Nanobody variants against a YqaJ viral recombinase family protein

The target is a YqaJ viral recombinase family protein from Eubacteriales: MILHDPQTRQEWLMHRKGGIGGSDAACVVGLNQYKSNVQLWEEKVGLSKAKDISNQAAVAFGIAAEPVIRDLFRVEHPEFEIEHHPFRMYAEENHKWLYATLDGELMLRQENARGILEIKTCTLQNSVQWEEWNNQLPQNYYVQVLHQLLATGWDFVCLCAYLRYTSGGMPRKQIREYTIMRSDVLDDLEWLLEKEETFWQMVQTQAKPALILPEI

The starting nanobody, numbered sequentially rather than by an antibody scheme, is: QVQLVETGGGLVQPGGSLRLSCTASGYIYDEERSNWVRQAPGKGLEWLSGIDRDGGTTYYVDSVKGRFTISRDNAKNTLYLQMNSLQPDDTAVYFCARIEKGMYNGPKLYIWGQGTQVTVSS

Folding the sequences together gives this model.
């Protein structure tokens, strides 16, 4: 269901303090290399402030490119009706603290199935980063997709990745599309819901979580 | 949420012994392996020892084999590390770490304790 539909970015940022958004999901489970679950907890309880990174060059490119990438996706996928509501927040009725804002809302014209469009712009610098995209999503983005499916209850996600790199000294790009069906990830959805519910309860009770990290 | 608390650290002379404990509180998970890890001053994390859920199989890095003994008491939710023949290069913060349930094809995840300081000096 639609939880909030603010008209400004400032209103949207204020509403995000009341729960866990899609970009928070990997932090909750220890799969964000830049922000731990403990650091996210400190932000949610008010012991620290979230850093506004909207002015960084890579972030600025992604913001500017997103509507162009969405329009290209629309042209290449006539089977979808596509809407974009930049500040609309979805949440499941029983977990209103678990919310998502979407880069696009997809409706299959022929089948009454609803989907999510997620747009990523990334710069890839080495073979390890390329392998993370080889017939799979990077784990942090996979968790974000699971979070979006929890918040919306919808049938699938299409992730459109705009991958920038250098080859032969020249800037290059590659677009990849990944589809995740809700029906294929039910166990991971249950797992994520449990982890996010526990984390949110620890925010509400101001109980500091134990640090979670992947295997070394 | 599981919380892990290490105790039993302190100052000991070379050749001495300490017994570390790690008590889990809160929600109890079924887990495959519990571990001891240390971080010496100015160094990275070093895995030391692991023990399977039922306590039947134990694992050690070569540098501590024969000196350190891992054990567990599941009724008390407590993991132990008996450290004998301690030397100055065993000086470190010692952490317990438990494997957490992860995604189907995701990486293994660990929950960490706050650590306990062990100092070996004459």
């Amino acid at each position: 269901m639609i939880l909030h539909d603010p008209q400004t970015r400032q209103e949207w940022l204020m509403h995000r303090k009341g729960g866990i958004g899609g970009s928070d999901a990997a932090c909750v489970v220890g799969l964000n290399q830049y922000k731990s679950n403990v650091q996210l907890w400190e932000e949610k309880v008010g012991l620290s402030k979230a850093k506004d990174i909207s002015n960084q060059a890579a972030v600025a490119f992604g913001i500017a490119a997103e509507p162009v990438i969405r329009d290209l996706f629309r042209v290449e996928h006539p089977e979808f009706e596509i809407e974009h509501h930049p500040f609309r927040m979805y949440a499941e009725e029983n977990h209103k603290w678990l919310y998502a804002t979407l880069d696009g809302e997809l409706m299959l014209r022929q089948e009454n199935a609803r989907g999510i469009l997620e747009i990523k712009t990334c710069t890839l610098q080495n073979s390890v980063q390329w392998e993370e995209w080889n017939n799979q999503l990077p784990q942090n983005y996979y968790v974000q997709v699971l979070h979006q499916l929890l918040a919306t209850g919808w049938d699938f996600v299409c992730l459109c990745a705009y991958l920038r790199y250098t080859s032969g000294g020249m800037p290059r790009k590659q677009i990849r599309e990944y589809t995740i069906m809700r029906s294929d990830v039910l166990d991971d959805l249950e797992w994520l819901l449990e982890k996010e519910e526990t984390f949110w309860q620890m925010v509400q009770t101001q109980a500091k979580p134990a640090l979670i990290l992947p295997e070394i | 949420q599981v919380q892990l608390v290490e105790t039993g650290g302190g100052l000991v002379q070379p050749g001495g012994s300490l017994r570390l404990s790690c008590t889990a509180s809160g929600y109890i998970y079924d887990e495959e392996r519990s571990n001891w890890v240390r971080q010496a001053p100015g160094k990275g994390l070093e895995w030391l020892s692991g023990i399977d859920r039922d306590g039947g199989t134990t694992y050690y890095v070569d540098s501590v084999k024969g000196r350190f003994t891992i054990s567990r008491d599941n009724a008390k939710n407590t993991l132990y590390l008996q450290m004998n023949s301690l030397q100055p290069d065993d000086t470190a913060v010692y952490f317990c770490a438990r494997i957490e349930k992860g995604m189907y094809n995701g990486p293994k995840l660990y929950i960490w304790g706050q650590g306990t300081q062990v100092t070996v000096s004459s």

All structures and binding effects here are computed rather than measured, and may be mistaken.

Round 1 applies p.Gly102Pro + p.Met103Leu to the binder's CDR3. Gly102 grazes target Trp191, while Met103 rests against target Tyr142, Val143, Asp188 and Trp191. Against the parent sequence, the variant loses on predicted affinity and is dropped. It has no reliable bound model. Proline may restrict the loop, or branched leucine may fit less well than flexible methionine; their effects cannot be separated.

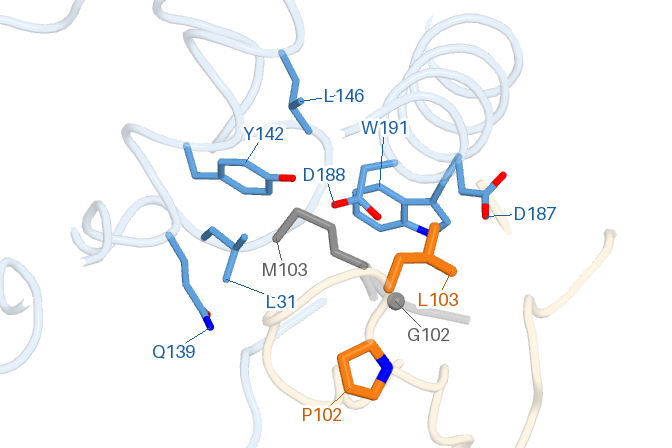
Binder p.Gly102Pro + p.Met103Leu near target Tyr142, Asp188 and Trp191, with old side chains gray, new ones orange and target residues blue. The close-ups each come from a single predicted structure, whose polar contacts are dashed; a bond that most other predictions lack is treated as absent in the text.

Round 2 tries p.Tyr29Lys + p.Tyr104Arg. In CDR1, Tyr29 brushes target Glu194 and Lys195; in CDR3, the Tyr104 backbone hydrogen-bonds to target Asp188. With both changes on the binder, predicted binding is up, and the variant becomes the parent sequence. Lys29 only skims Glu194, while Arg104 keeps the Asp188 bond and adds one to the backbone of target Asp184. Binder Gln1 gains hydrogen bonds to target Val28, Asn37 and Thr198, though binder Lys101 loses its bond and packing with target Trp191, and Glu100 its packing with target Lys195. Added positive charge may suit this acidic stretch, but neither change can be credited alone.

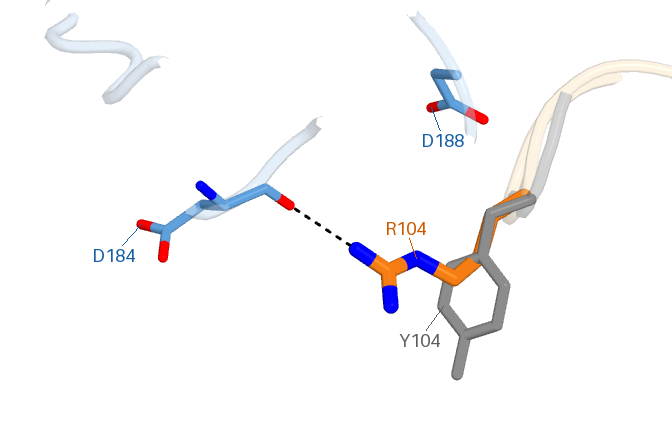
Binder p.Tyr104Arg beside target Asp184 and Asp188.

Round 3 makes p.Gly102Val, where the binder's glycine lightly touches target Trp191. Binding is expected to decrease sharply relative to the parent sequence, which stays. No dependable complex emerges. The loop may need glycine's small size or unusual backbone freedom.

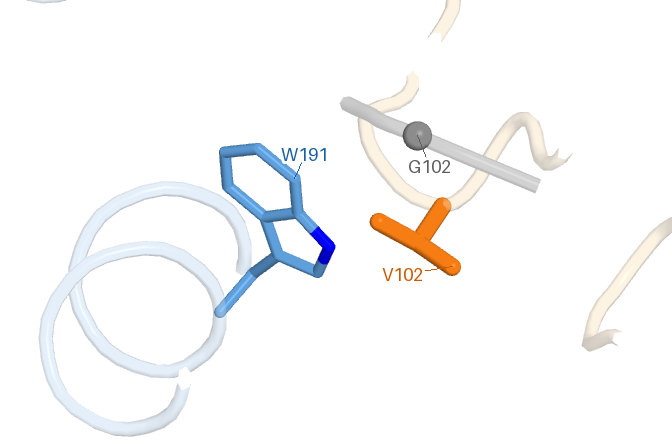
Binder p.Gly102Val beside target Trp191.

Round 4 combines p.Arg104Leu + p.Pro107Leu in CDR3. Arg104 hydrogen-bonds to target Asp184 and Asp188, and Pro107 nestles against target Leu31, Gln139 and Pro214. Of the two designs, the better predicted binder is the parent sequence, by far. The variant cannot be placed with confidence. Losing proline's rigidity, arginine's polar contact or both could be responsible.

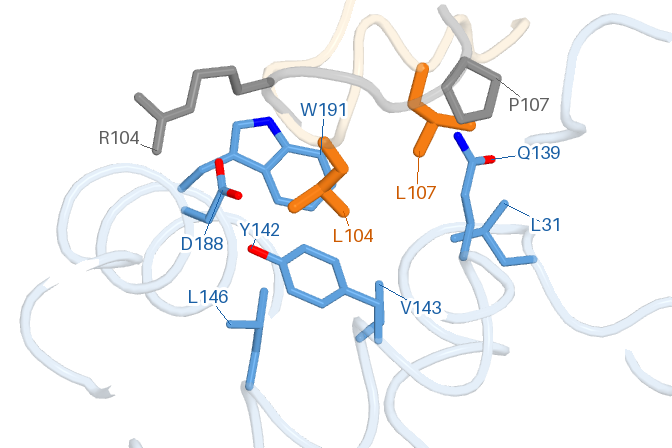
Binder p.Arg104Leu + p.Pro107Leu near target Leu31, Gln139 and Asp188.

Round 5 tests p.Glu100Ala, at a CDR3 residue that forms a salt bridge with target Lys195. Against the parent sequence, the variant loses heavily on computed affinity and is set aside. Its binding geometry is uncertain, but alanine cannot pair with lysine, which suggests the salt bridge matters.

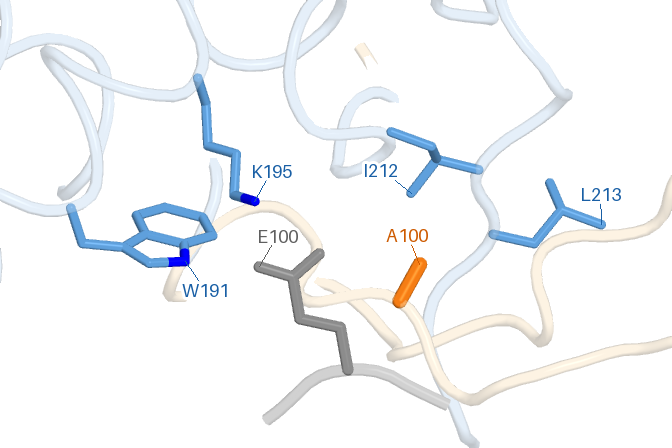
Binder p.Glu100Ala, laid onto the parent sequence's pose, near target Trp191 and Lys195.

Round 6 introduces p.Lys108Met in CDR3. Lys108 lies against target Glu215, and their backbones share a hydrogen bond. The change puts modelled binding up versus the parent sequence and is carried forward. Met108 keeps both interactions, and binder Gln1 loses its packing against target Pro209, so the contacts do not explain the gain.

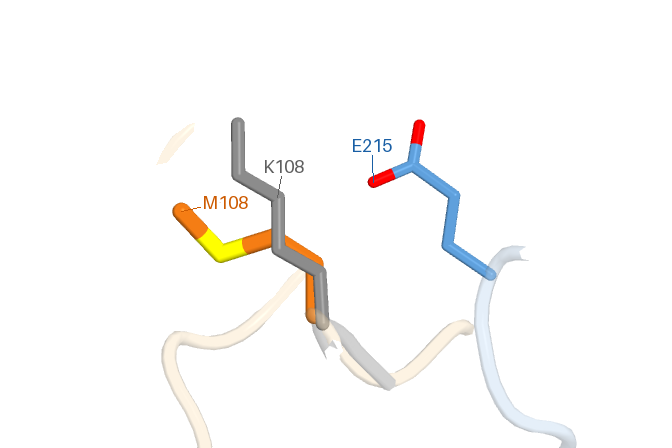
Binder p.Lys108Met beside target Glu215.

Round 7 pairs p.Leu109Asp + p.Tyr110Val in CDR3. Leu109 sits against target Trp191, Ile212 and Pro214. Tyr110 bonds backbone to backbone with target Leu213, and both leans on and hydrogen-bonds to target Glu215. Binding is expected to fall steeply, so the parent sequence stands. No trustworthy pose results. A charge in a hydrophobic patch is probably costly, and valine lacks tyrosine's reach, but either change could dominate.

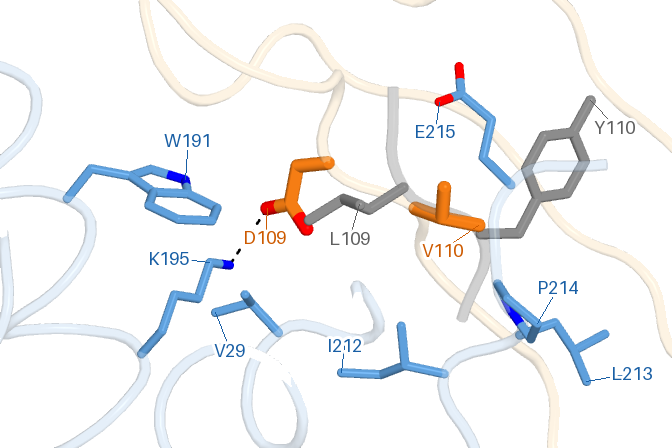
Binder p.Leu109Asp + p.Tyr110Val near target Trp191, Ile212, Pro214 and Glu215.

Round 8 returns to a starting residue with p.Arg104Tyr. In the current model, binder Arg104 forms a salt bridge with target Asp187 and bonds through its backbone to target Asp188. Neither design is predicted to be the better binder, and arginine stays. Tyr104 keeps only the backbone bond, so the salt bridge seems dispensable. This hints that the gain in round 2 owes more to binder Lys29, though that change is not tested alone.

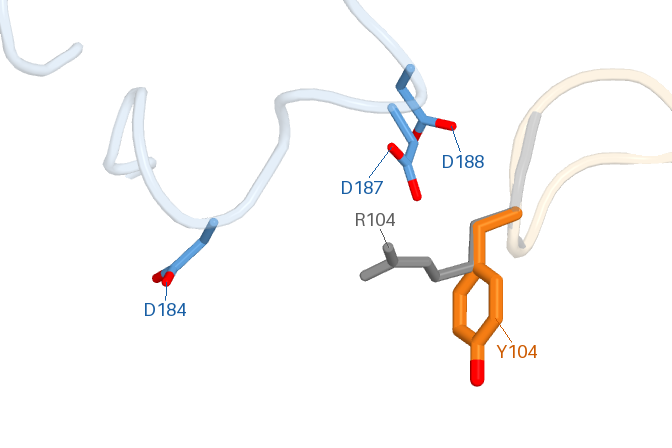
Binder p.Arg104Tyr near target Asp184, Asp187 and Asp188.

Round 9 makes p.Lys101Leu + p.Tyr110Lys in CDR3. Lys101 has only glancing contact with target Trp191, while Tyr110 engages target Leu213 and Glu215. The variant loses to the parent sequence on predicted affinity by a wide margin and is discarded. Its placement is unresolved. Lysine might complement Glu215 in charge yet fail to replace the ring's packing, although binder Leu101 may also contribute.

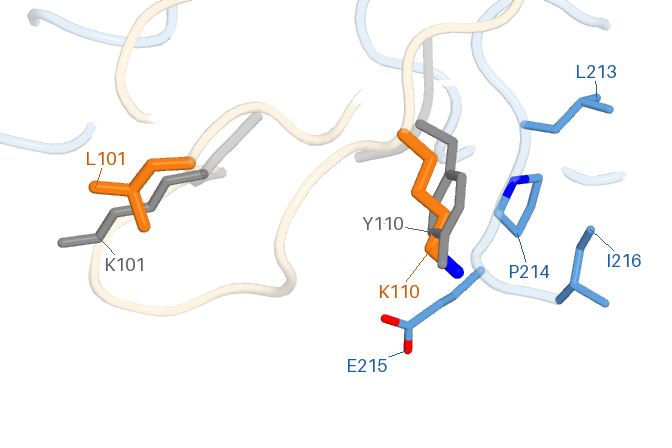
Binder p.Lys101Leu + p.Tyr110Lys with target Leu213, Pro214 and Glu215.

Round 10 tries p.Tyr110Pro, where the binder's tyrosine pairs with the backbone of target Leu213 and contacts target Glu215. Computed binding is far down versus the parent sequence, which is kept. There is no reliable complex to inspect. Proline lacks both an aromatic ring and an amide hydrogen, so it probably disrupts packing as well as pairing with the target's strand.

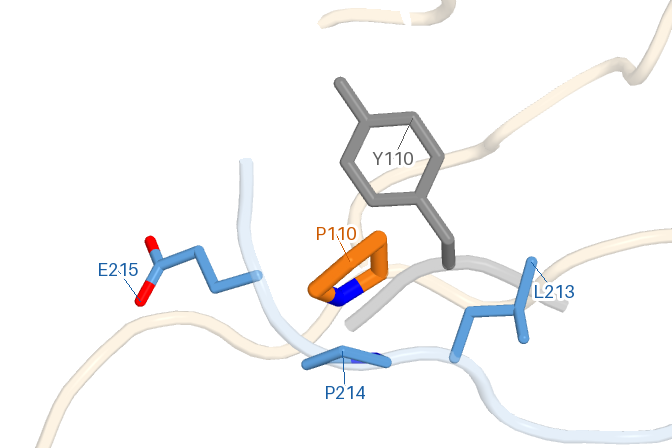
Binder p.Tyr110Pro beside target Leu213, Pro214 and Glu215.

Round 11 tests p.Arg33Lys, at a CDR1 position without persistent target contact. Binding is expected to stay about level with the parent sequence, and the change is not adopted. Lys33 makes no lasting contact either, so exchanging one positive side chain for another likely alters little.

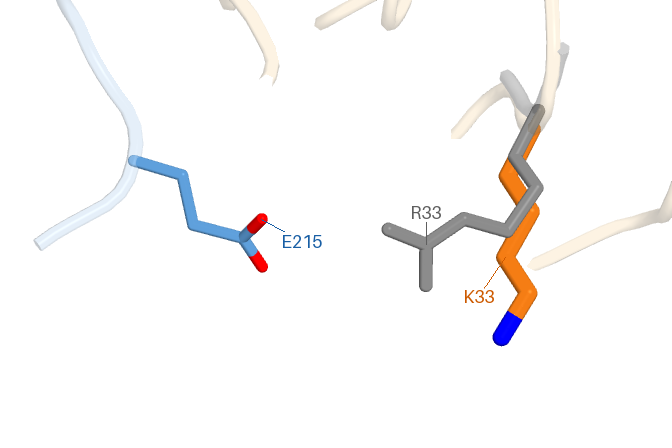
Binder p.Arg33Lys with target Glu215.

Round 12 introduces p.Gly102Met at the CDR3 glycine that brushes target Trp191. Of the two designs, the parent sequence is predicted to bind much better, and it remains. The variant yields no convincing pose. Since unbranched methionine fares poorly like valine, the problem probably goes beyond branching to the loss of glycine itself.

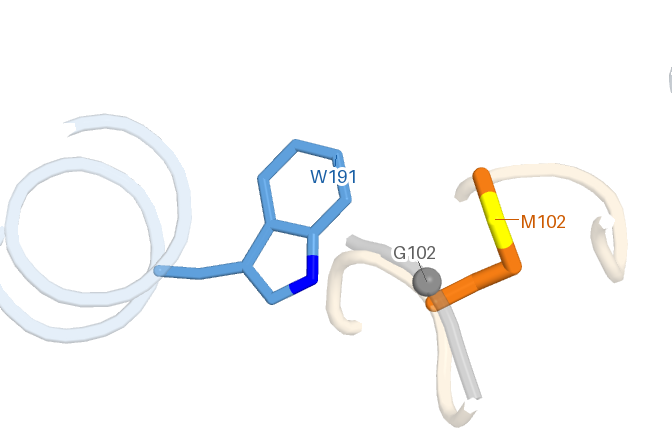
Binder p.Gly102Met beside target Trp191.

Round 13 applies p.Gly102Val to a parent sequence that now carries Met108, with Gly102 still grazing target Trp191. The variant loses badly on modelled affinity and is dropped. As in round 3, its pose is uncertain, and the loop's apparent need for glycine persists.

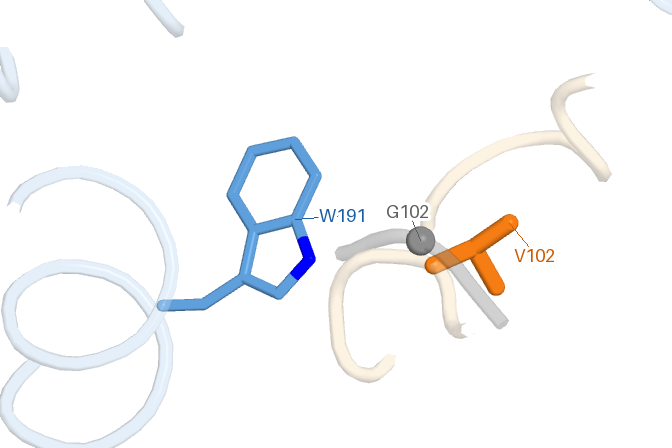
Binder p.Gly102Val next to target Trp191.

Round 14 makes p.Leu109Tyr, where the binder's leucine fits against target Trp191, Ile212 and Pro214. Predicted binding is sharply down, leaving the parent sequence in place. No new contacts can be assigned with confidence. The patch may be too tight or too nonpolar for a larger ring bearing a hydroxyl.

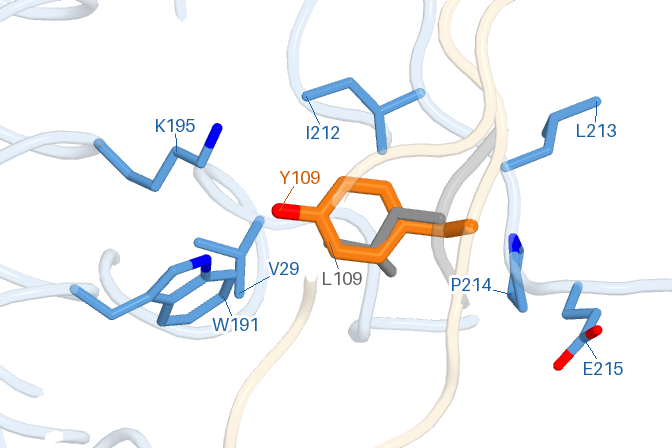
Binder p.Leu109Tyr near target Trp191, Ile212 and Pro214.

Round 15 tries p.Asp30Tyr in CDR1, where the aspartate has no consistent contact with the target. Binding is expected to increase relative to the parent sequence, and the change is kept. Tyr30 settles against target Trp191 and Lys195. Its ring likely adds buried surface against the indole and the lysine's hydrocarbon stem.

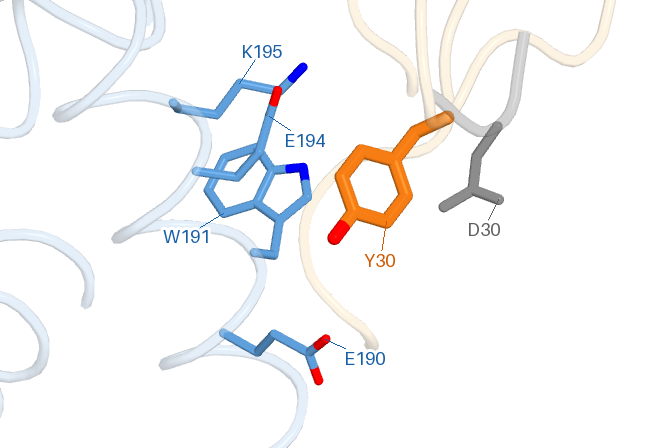
Binder p.Asp30Tyr near target Trp191, Glu194 and Lys195.

The best design overall carries p.Tyr29Lys + p.Asp30Tyr + p.Tyr104Arg + p.Lys108Met. It has a confidently modelled interface and is predicted to bind far better than the start.

Its sequence is: QVQLVETGGGLVQPGGSLRLSCTASGYIKYEERSNWVRQAPGKGLEWLSGIDRDGGTTYYVDSVKGRFTISRDNAKNTLYLQMNSLQPDDTAVYFCARIEKGMRNGPMLYIWGQGTQVTVSS

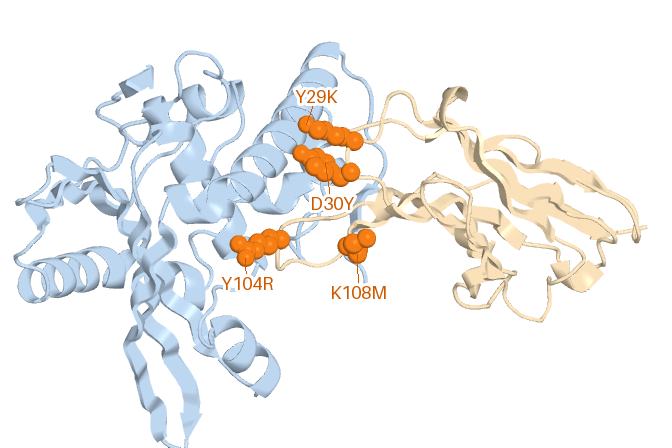
The whole final complex, with the target pale blue, the binder pale orange and side chains that differ from the start as orange spheres.

The predictions favor a binder that surrounds the target's helical Trp191 and pairs with its strand around Leu213. On the helical side, this means an aromatic residue at binder position 30, Glu100 opposite target Lys195, and hydrophobic Met103 and Leu109 against Trp191. Binder Pro107 covers target Leu31, Gln139 and Pro214, though neither it nor Met103 is changed alone. Along the strand and the loop beyond it, the backbones of binder Trp112, Tyr110 and Met108 bond to target Leu211, Leu213 and Glu215, respectively, with tyrosine favored at 110 and methionine over lysine at 108. The binder's framework residues Gln1 to Leu4 add further contacts.

Binder position 104 accepts arginine or tyrosine, and position 33 arginine or lysine. The predictions disfavor replacing Gly102, removing the charge at 100, and placing tyrosine at 109 or proline at 110. Aspartate at 109 and valine or lysine at 110 also look unfavorable, though that evidence comes only from paired changes.